Nanobody edits against a phage tail assembly protein

A glutamate on a target loop stood out at this site, modelled between aromatic rings and hydrogen-bonding side chains of a nanobody. The target was a phage tail assembly protein from Pseudomonadota. All structures and binding outcomes here were computed, not measured.

Target sequence: MENTTNQADDAAGLTEEEAARVEYTDDAVAVTLLEPLTFKASKLDDERTIERLVLPKKIKGKHLQAMDKAAGEMGKTLALLATLARIPVAAAGELDARDIDVAMKAVTPFLPKLPATGRY

Starting nanobody: QVQLQESGGGLVQPGGSLRLSCAASGSTSFFFIMGWYRQDPGKGRELVALIPVGGSAFYAGSVKGRFTISRDNAKNTVYLEMSSLKPEDTAVYYCNAFRIVSEGESESFWGQGTQVTVSS

Computed backbone of the complex, before any changes:
């Protein structure tokens, strides 16, 4: 594994290839998925297909609250991504693991450090 | 109403080259991200190449070094120059354009696709 903390990597820890799928705007982070994701927003809605996760840079307490109802590190991660991207948790569960990793790396700089861990 | 029109597909021998174009009409604003996807029959679409307005291009590993994406922002047009084509590149190629419009809302547009067939 290349670990050049220098170096080509930024504080988010993205590789150059990963970073090419991440775009930052003033207010948001757009992560282009390796494959578009298809899901229903609700039982009554038509299917929707997205090719990108659009995540806010201004993360609010209600977004963090989504993690409180989930169990385990991955469960909390998926709950957070789902609420930030405004997709159902079940849809977030269908994301490619590489896309989950990139999305979390890209948004982590905008997460607050929680008193109990301080690891964000 | 925004419409995307692909052109430049066709039948080519292995090792050959093609240049795809995709022009967006019905809009006067720049798209944030434009890209190319491809799809085999019965499978999902996969990202081939991606180019944001001001960022670096992304290429899927299977096409890196053989394909080049570029854009002409004045014409709202994206290009995919494909060289050293292989039978595995045979697919319908779809143009995608994406923009953020306001308050985290975004718009995504797809072309109808252009067939690329690589066979001897």

Numbering runs sequentially along each chain, not by an antibody scheme. The glutamate, target Glu51, hydrogen-bonded with binder Asn96 and Ser108 of CDR3, the third binding loop, and lay against framework Tyr37 and Trp110. The binder's CDR1 and CDR2 gathered around Glu23 on a target strand, with CDR2 also reaching a neighboring helix. This nanobody was the first working design.

Trial 1. The edits were phenylalanine 58 to glutamate, isoleucine 100 to leucine and glycine 104 to threonine. In CDR2, Phe58 had rested on the target helix at Glu17, Ala20 and Arg21. In CDR3, Ile100 had grazed target Thr25 and Ala28, and Gly104 target Arg86. What happened to predicted binding was that it fell sharply. No reliable complex emerged. Losing the ring and bringing a negative charge near target Glu17 was a plausible cause, though not an isolated one.

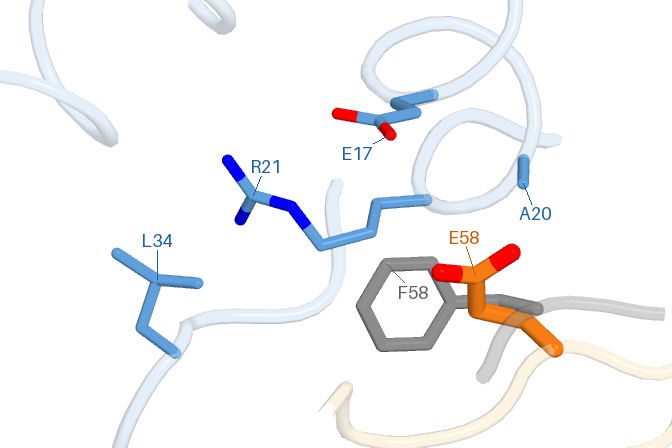
Phenylalanine 58 to glutamate, with the old side chain gray, the new one orange, and target Glu17, Ala20, Arg21 and Leu34 blue. Each close-up shows one of several predicted models, with close polar atoms joined by dashes; some don't hold up in repeat predictions, and the text doesn't count them.

Trial 2. The edit was isoleucine 33 to phenylalanine, in CDR1, where Ile33 had sat against target Glu23 and Arg52. The variant was predicted to leave the nanobody far less able to bind. Its placement became uncertain, perhaps because a rigid ring was too large for the space between those long side chains.

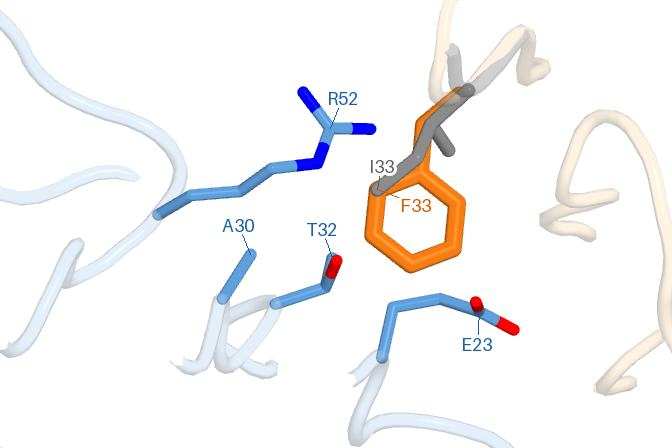
Isoleucine 33 to phenylalanine, overlaid on the earlier pose beside target Glu23, Ala30, Thr32 and Arg52.

Trial 3. Isoleucine 33 to phenylalanine was combined with proline 52 to asparagine and phenylalanine 58 to glutamate. Binder Ile33 and Pro52, the latter in CDR2, had shared target Glu23, while Phe58 had covered the target helix. On this prediction, the edits would make binding much weaker. No dependable contacts could be read. The ring at 33 had been damaging alone, so the effect of the other edits stayed unknown.

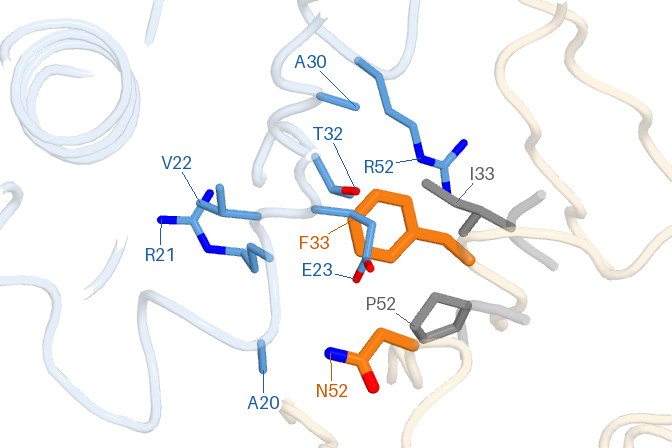
Isoleucine 33 to phenylalanine and proline 52 to asparagine, near target Arg21, Glu23, Thr32 and Arg52.

Trial 4. Glutamate 103 to glycine changed a CDR3 residue that had made no lasting contact with the target. With this edit applied, binding was expected to go down steeply. The nanobody no longer had a well-defined position. The contacts did not explain this, although glycine may have changed the shapes available to the loop.

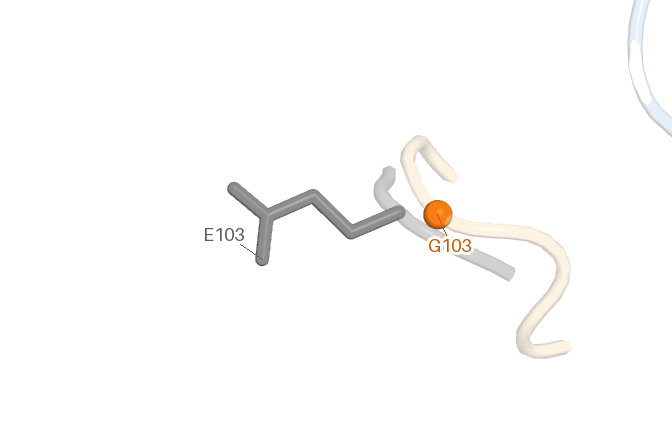
Glutamate 103 to glycine, overlaid on the earlier pose, with no target residue near enough to draw.

Trial 5. The edits were isoleucine 33 to phenylalanine, isoleucine 100 to leucine and glycine 104 to threonine. Binder Ile33 had pressed on target Glu23 and Arg52, while the CDR3 pair had only brushed target Thr25, Ala28 and Arg86. Computed binding dropped a long way, and no trustworthy pose remained. The edit at 33 could account for that by itself, masking whatever the CDR3 pair did.

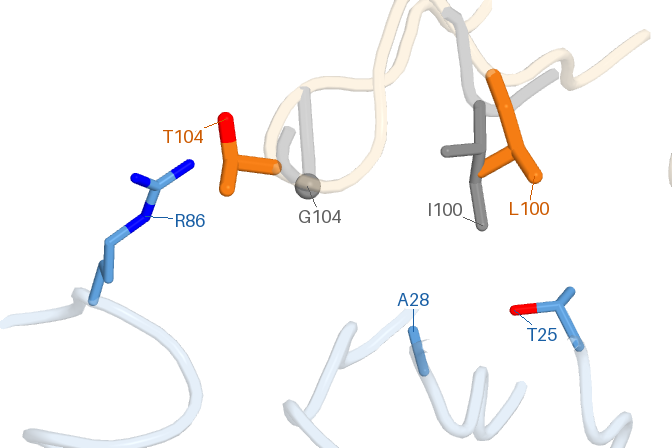
Isoleucine 100 to leucine and glycine 104 to threonine, overlaid on the earlier pose near target Thr25, Ala28 and Arg86.

Trial 6. Alanine 57 to glycine came with asparagine 96 to aspartate and phenylalanine 98 to asparagine. In CDR2, Ala57 had skimmed target Ala20. In CDR3, Asn96 had hydrogen-bonded to target Glu51 and Arg52, and Phe98 had covered target Arg52 and Val54. The variant was modelled as much less able to bind, with no settled placement. Aspartate would set a negative charge beside target Glu51, and asparagine at 98 would give up nonpolar surface. Either could have contributed.

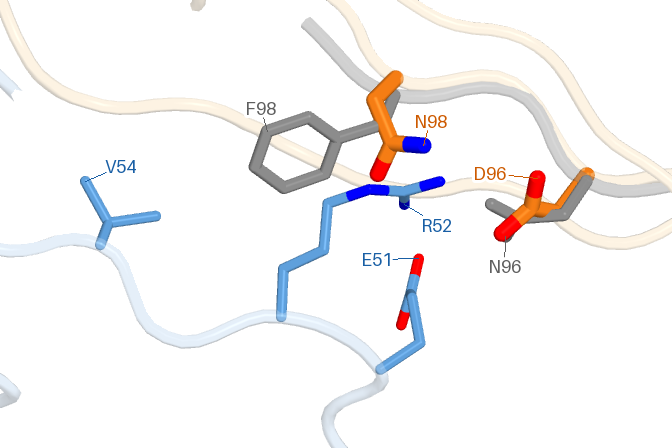
Asparagine 96 to aspartate and phenylalanine 98 to asparagine, overlaid on the earlier pose beside target Glu51, Arg52 and Val54.

Trial 7. The edits were phenylalanine 58 to tyrosine, phenylalanine 98 to alanine and serine 106 to arginine. Binder Phe58 had lain on the target helix and Phe98 on target Arg52 and Val54, the valine also lightly touched by CDR3's Ser106. On this prediction, the set would make binding far weaker. The complex was too uncertain to inspect. Removing the ring at 98 seemed the likeliest cause, but the edits could not be separated.

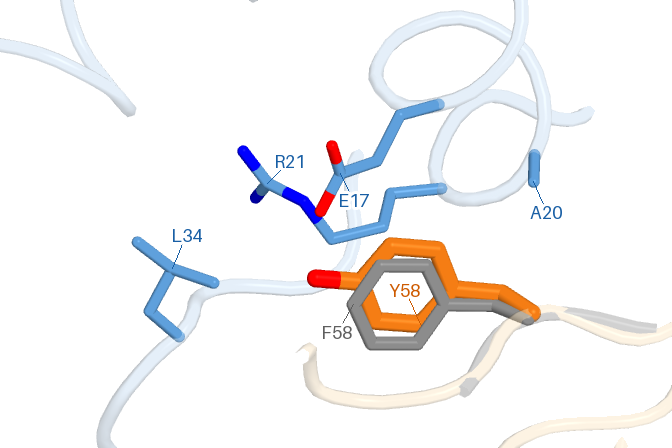
Phenylalanine 58 to tyrosine, overlaid on the earlier pose beside target Glu17, Ala20, Arg21 and Leu34.

Trial 8. Proline 52 to leucine replaced the CDR2 residue nestled against target Glu23. With leucine in place, binding was predicted to fall heavily, and no convincing pose was found. Proline is compact and restrains the backbone, so leucine may have crowded the site or loosened the loop.

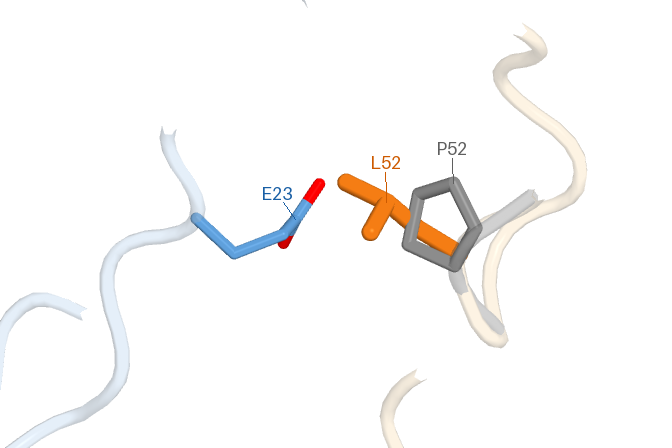
Proline 52 to leucine, overlaid on the earlier pose beside target Glu23.

Trial 9. Proline 52 to tyrosine put an aromatic ring at the same contact with target Glu23. What happened to modelled binding was a large drop, with the interface left undefined. Since both aliphatic and aromatic replacements had fared badly, proline's small size or backbone shape probably mattered.

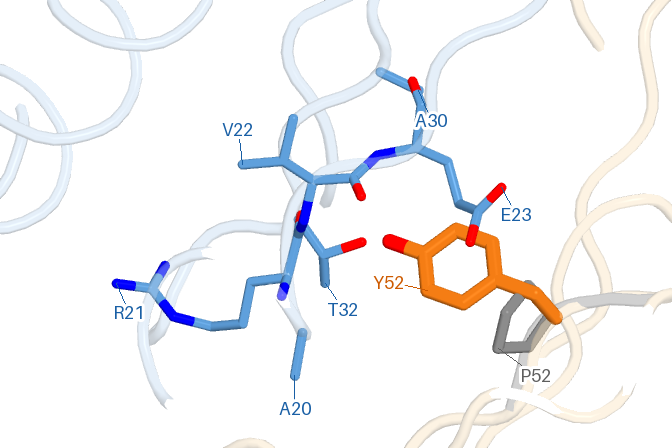
Proline 52 to tyrosine, overlaid on the earlier pose near target Ala20, Arg21, Val22 and Glu23.

Trial 10. The edit was serine 108 to asparagine, at a CDR3 position that had hydrogen-bonded to target Glu51. The variant was expected to leave the nanobody far less able to bind. It could not be placed reliably. Asparagine can also donate a hydrogen bond, so the short reach and geometry of serine may have been what suited this spot.

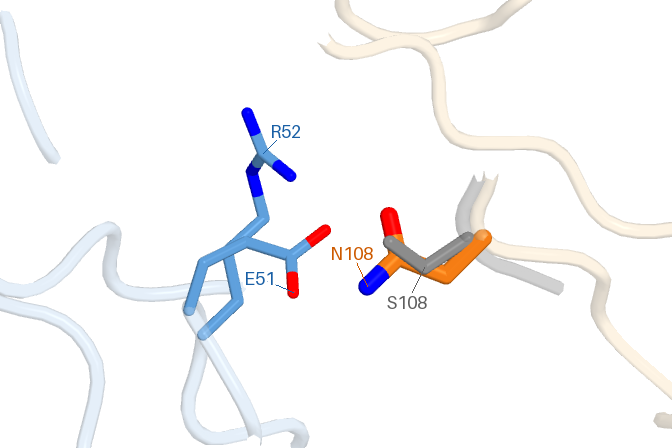
Serine 108 to asparagine, overlaid on the earlier pose beside target Glu51 and Arg52.

Trial 11. Isoleucine 33 to phenylalanine was joined by glutamate 105 to glycine and serine 108 to aspartate. Binder Ile33 had met target Glu23 and Arg52, Ser108 had bonded to target Glu51, and CDR3's Glu105 had lacked a regular partner. On this prediction, binding would be much weaker. No clear pose resulted. Aspartate could have repelled target Glu51, though the ring at 33 was explanation enough.

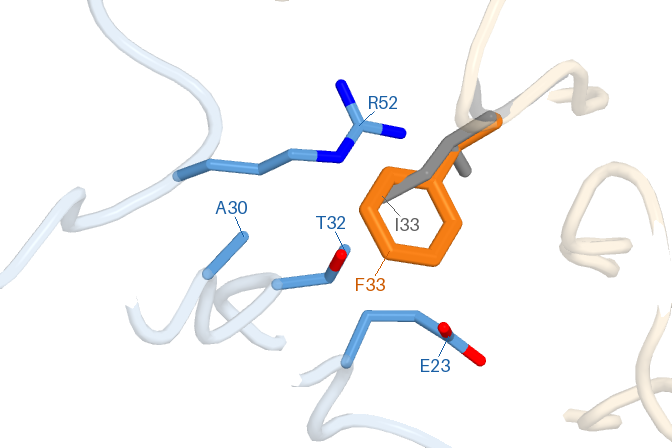
Isoleucine 33 to phenylalanine, overlaid on the earlier pose among target Glu23, Ala30, Thr32 and Arg52.

Trial 12. The edits were isoleucine 33 to valine, glycine 55 to serine and asparagine 96 to arginine. Binder Ile33 had leaned on target Glu23 and Arg52, CDR2's Gly55 had just reached that glutamate, and Asn96 had linked target Glu51 and Arg52. With these applied, computed binding went down greatly, leaving no dependable structure. Arginine might have been too long for the site or repelled by target Arg52, but no edit was tested separately.

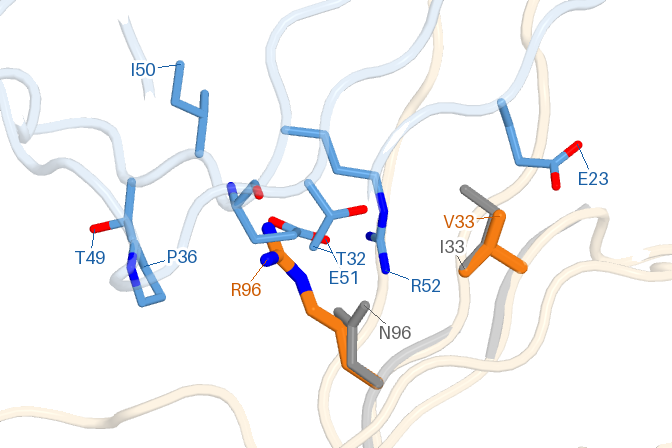
Isoleucine 33 to valine and asparagine 96 to arginine, overlaid on the earlier pose near target Glu23, Glu51 and Arg52.

Trial 13. Phenylalanine 32 to valine came with phenylalanine 58 to tyrosine and serine 106 to alanine. In CDR1, Phe32 had covered target Glu23 and Thr25. Binder Phe58 had faced the target helix, and Ser106 had grazed target Val54. Predicted binding fell steeply, and the docking became uncertain. Lost surface at 32 or a poorly accommodated hydroxyl at 58 could have been responsible.

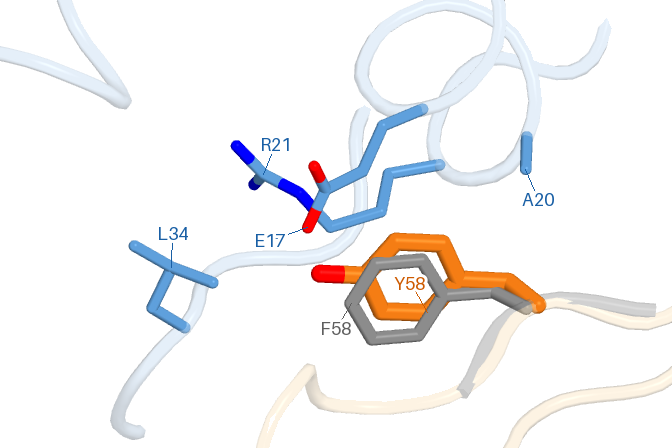
Phenylalanine 58 to tyrosine, overlaid on the earlier pose near target Glu17, Ala20, Arg21 and Leu34.

Trial 14. Phenylalanine 30 to serine changed a CDR1 residue with no consistent hold on the target. The variant was predicted to leave the nanobody better able to bind, and it became the working design. Binder Ser30 found no regular partner either, so direct contacts did not explain the gain. A small polar side chain may simply have suited the loop better than a hydrophobic ring.

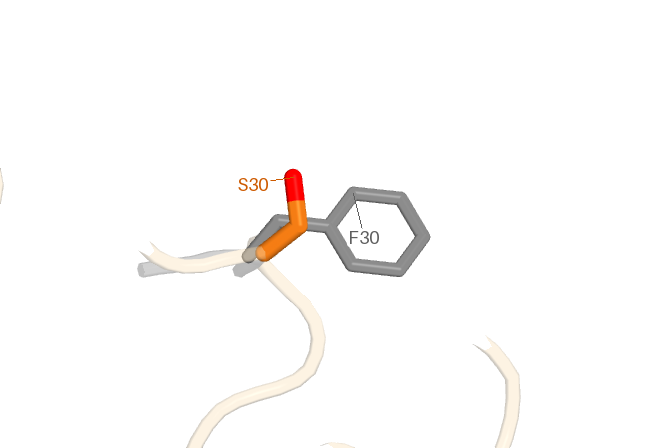
Phenylalanine 30 to serine, with no target residue near enough to draw.

Trial 15. The edits were isoleucine 100 to leucine, glutamate 103 to glycine and glycine 104 to threonine. In the working design, Ile100 now rested on target Thr25, Glu103 had no lasting contact, and Gly104 brushed target Arg86. On this prediction, the edits would make binding stronger, and all were carried forward with Ser30. Binder Leu100 stayed on target Thr25, Gly103 skimmed target Asp27 and Ala28, and Thr104 settled against target Pro56. Threonine's methyl group could suit that proline ring, with glycine letting the loop adjust. The glycine edit had fared badly alone in trial 4, so its effect apparently depended on the surrounding sequence, and no single edit could be credited.

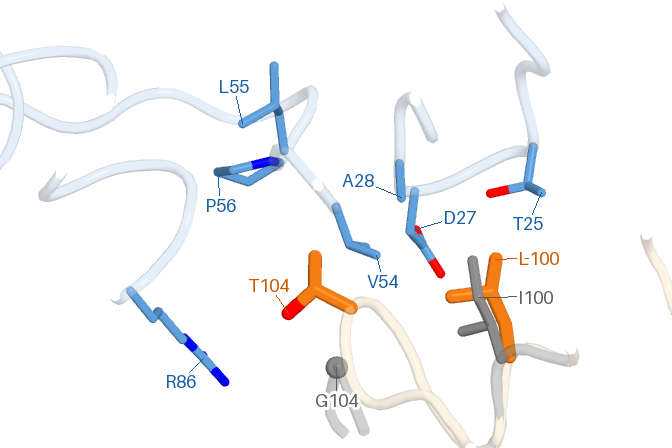
Glycine 104 to threonine and isoleucine 100 to leucine, near target Thr25, Ala28, Pro56 and Arg86.

Trial 16. Isoleucine 33 to phenylalanine, proline 52 to asparagine and phenylalanine 58 to glutamate were applied to the new working design. Binder Ile33 and Pro52 had still flanked target Glu23, and Phe58 had rested on target Ala20 and Arg21. Binding was expected to go down sharply. As in trial 3, no credible pose emerged, suggesting that the retained edits could not offset disruption of this patch.

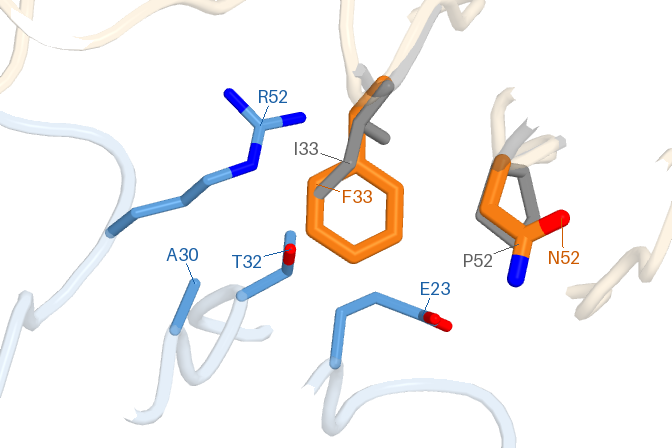
Isoleucine 33 to phenylalanine and proline 52 to asparagine, overlaid on the earlier pose beside target Glu23 and Arg52.

Trial 17. The edits were isoleucine 33 to phenylalanine, proline 52 to asparagine and glutamate 105 to glycine. The first two positions had bordered target Glu23, and binder Glu105 by now formed a salt bridge with target Arg86. What happened to computed binding was another large fall, without a reliable placement. Losing the charge pair may have added to the likely crowding at 33.

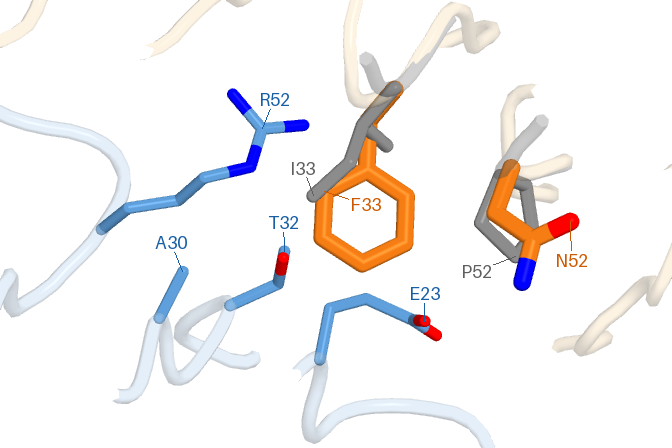
Isoleucine 33 to phenylalanine and proline 52 to asparagine, overlaid on the earlier pose near target Glu23, Ala30, Thr32 and Arg52.

Trial 18. Isoleucine 33 to phenylalanine came with phenylalanine 58 to glutamate and glutamate 105 to glycine. The old residues had held, respectively, target Glu23 and Arg52, the target helix, and target Arg86. The variant was modelled as far less able to bind. It took a different pose, with Phe33 on target Met104 and Lys105, Glu58 near the like-charged target Glu18, and Gly105 grazing target Leu64 and Pro112. The move suggested that the original site no longer fitted.

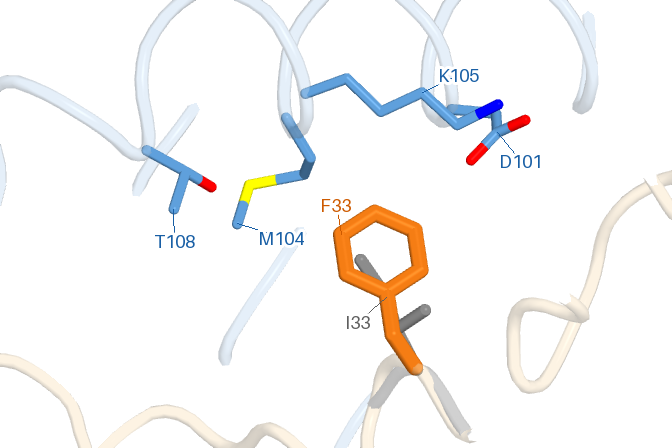
Isoleucine 33 to phenylalanine, with the old binder overlaid on the new pose beside target Asp101, Met104, Lys105 and Thr108.

Trial 19. The edits were proline 52 to glutamate, glycine 54 to aspartate and serine 108 to threonine. Binder Pro52 had touched target Glu23, nearby Gly54 had lacked a stable contact, and Ser108 had hydrogen-bonded to target Glu51. On this prediction, the edits would make binding much weaker. The new contacts could not be established. Added acids near target Glu23 were a plausible cause, as were the loss of proline and the extra bulk at 108.

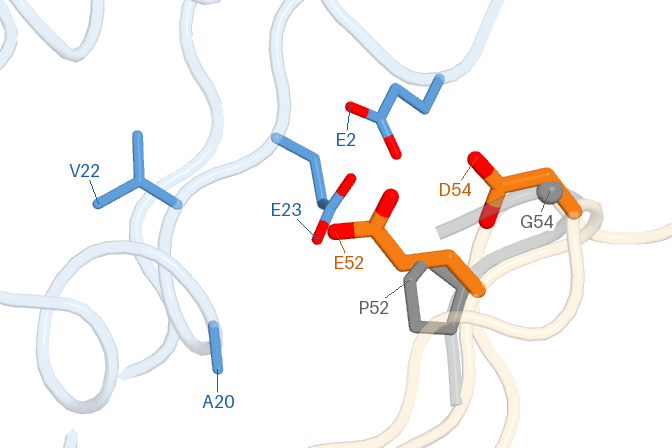
Proline 52 to glutamate and glycine 54 to aspartate, overlaid on the earlier pose near target Glu2, Ala20, Val22 and Glu23.

The best design overall came from trial 15. It carried phenylalanine 30 to serine, isoleucine 100 to leucine, glutamate 103 to glycine and glycine 104 to threonine. Its predicted binding was far better than that of the starting nanobody, and its interface was modelled with confidence.

Final sequence: QVQLQESGGGLVQPGGSLRLSCAASGSTSSFFIMGWYRQDPGKGRELVALIPVGGSAFYAGSVKGRFTISRDNAKNTVYLEMSSLKPEDTAVYYCNAFRLVSGTESESFWGQGTQVTVSS

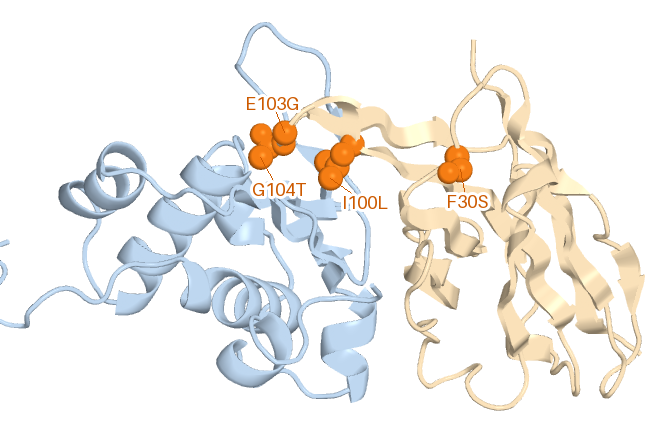
The whole final complex, with the target pale blue, the binder pale orange, and side chains that differ from the start as orange spheres.

The predictions favored keeping the central interface and editing its margins. At target Glu51, they favored short, neutral hydrogen-bonding partners, binder Asn96 and Ser108, alongside the rings of Tyr37 and Trp110. At target Glu23, they favored compact Ile33 and Pro52 next to aromatic Phe32. Binder Phe58 and Phe98 each lay along a target arginine and a small nonpolar residue, and both rings appeared worth keeping, although they were edited only in combinations. The framework contacts went untested: Arg45 on target Pro36, Leu50 on target Arg21 and Thr32, and Leu47 with its backbone hydrogen bond to target Leu34.

At the margins, the predictions favored binder Ser30 and the set of Leu100, Gly103 and Thr104, in a design where Glu105 paired with target Arg86. They disfavored phenylalanine at 33, leucine or tyrosine at 52, asparagine at 108, and glycine at 103 on its own. Less directly, the combined edits argued against a charge at 96 and against new acids facing the target's glutamates.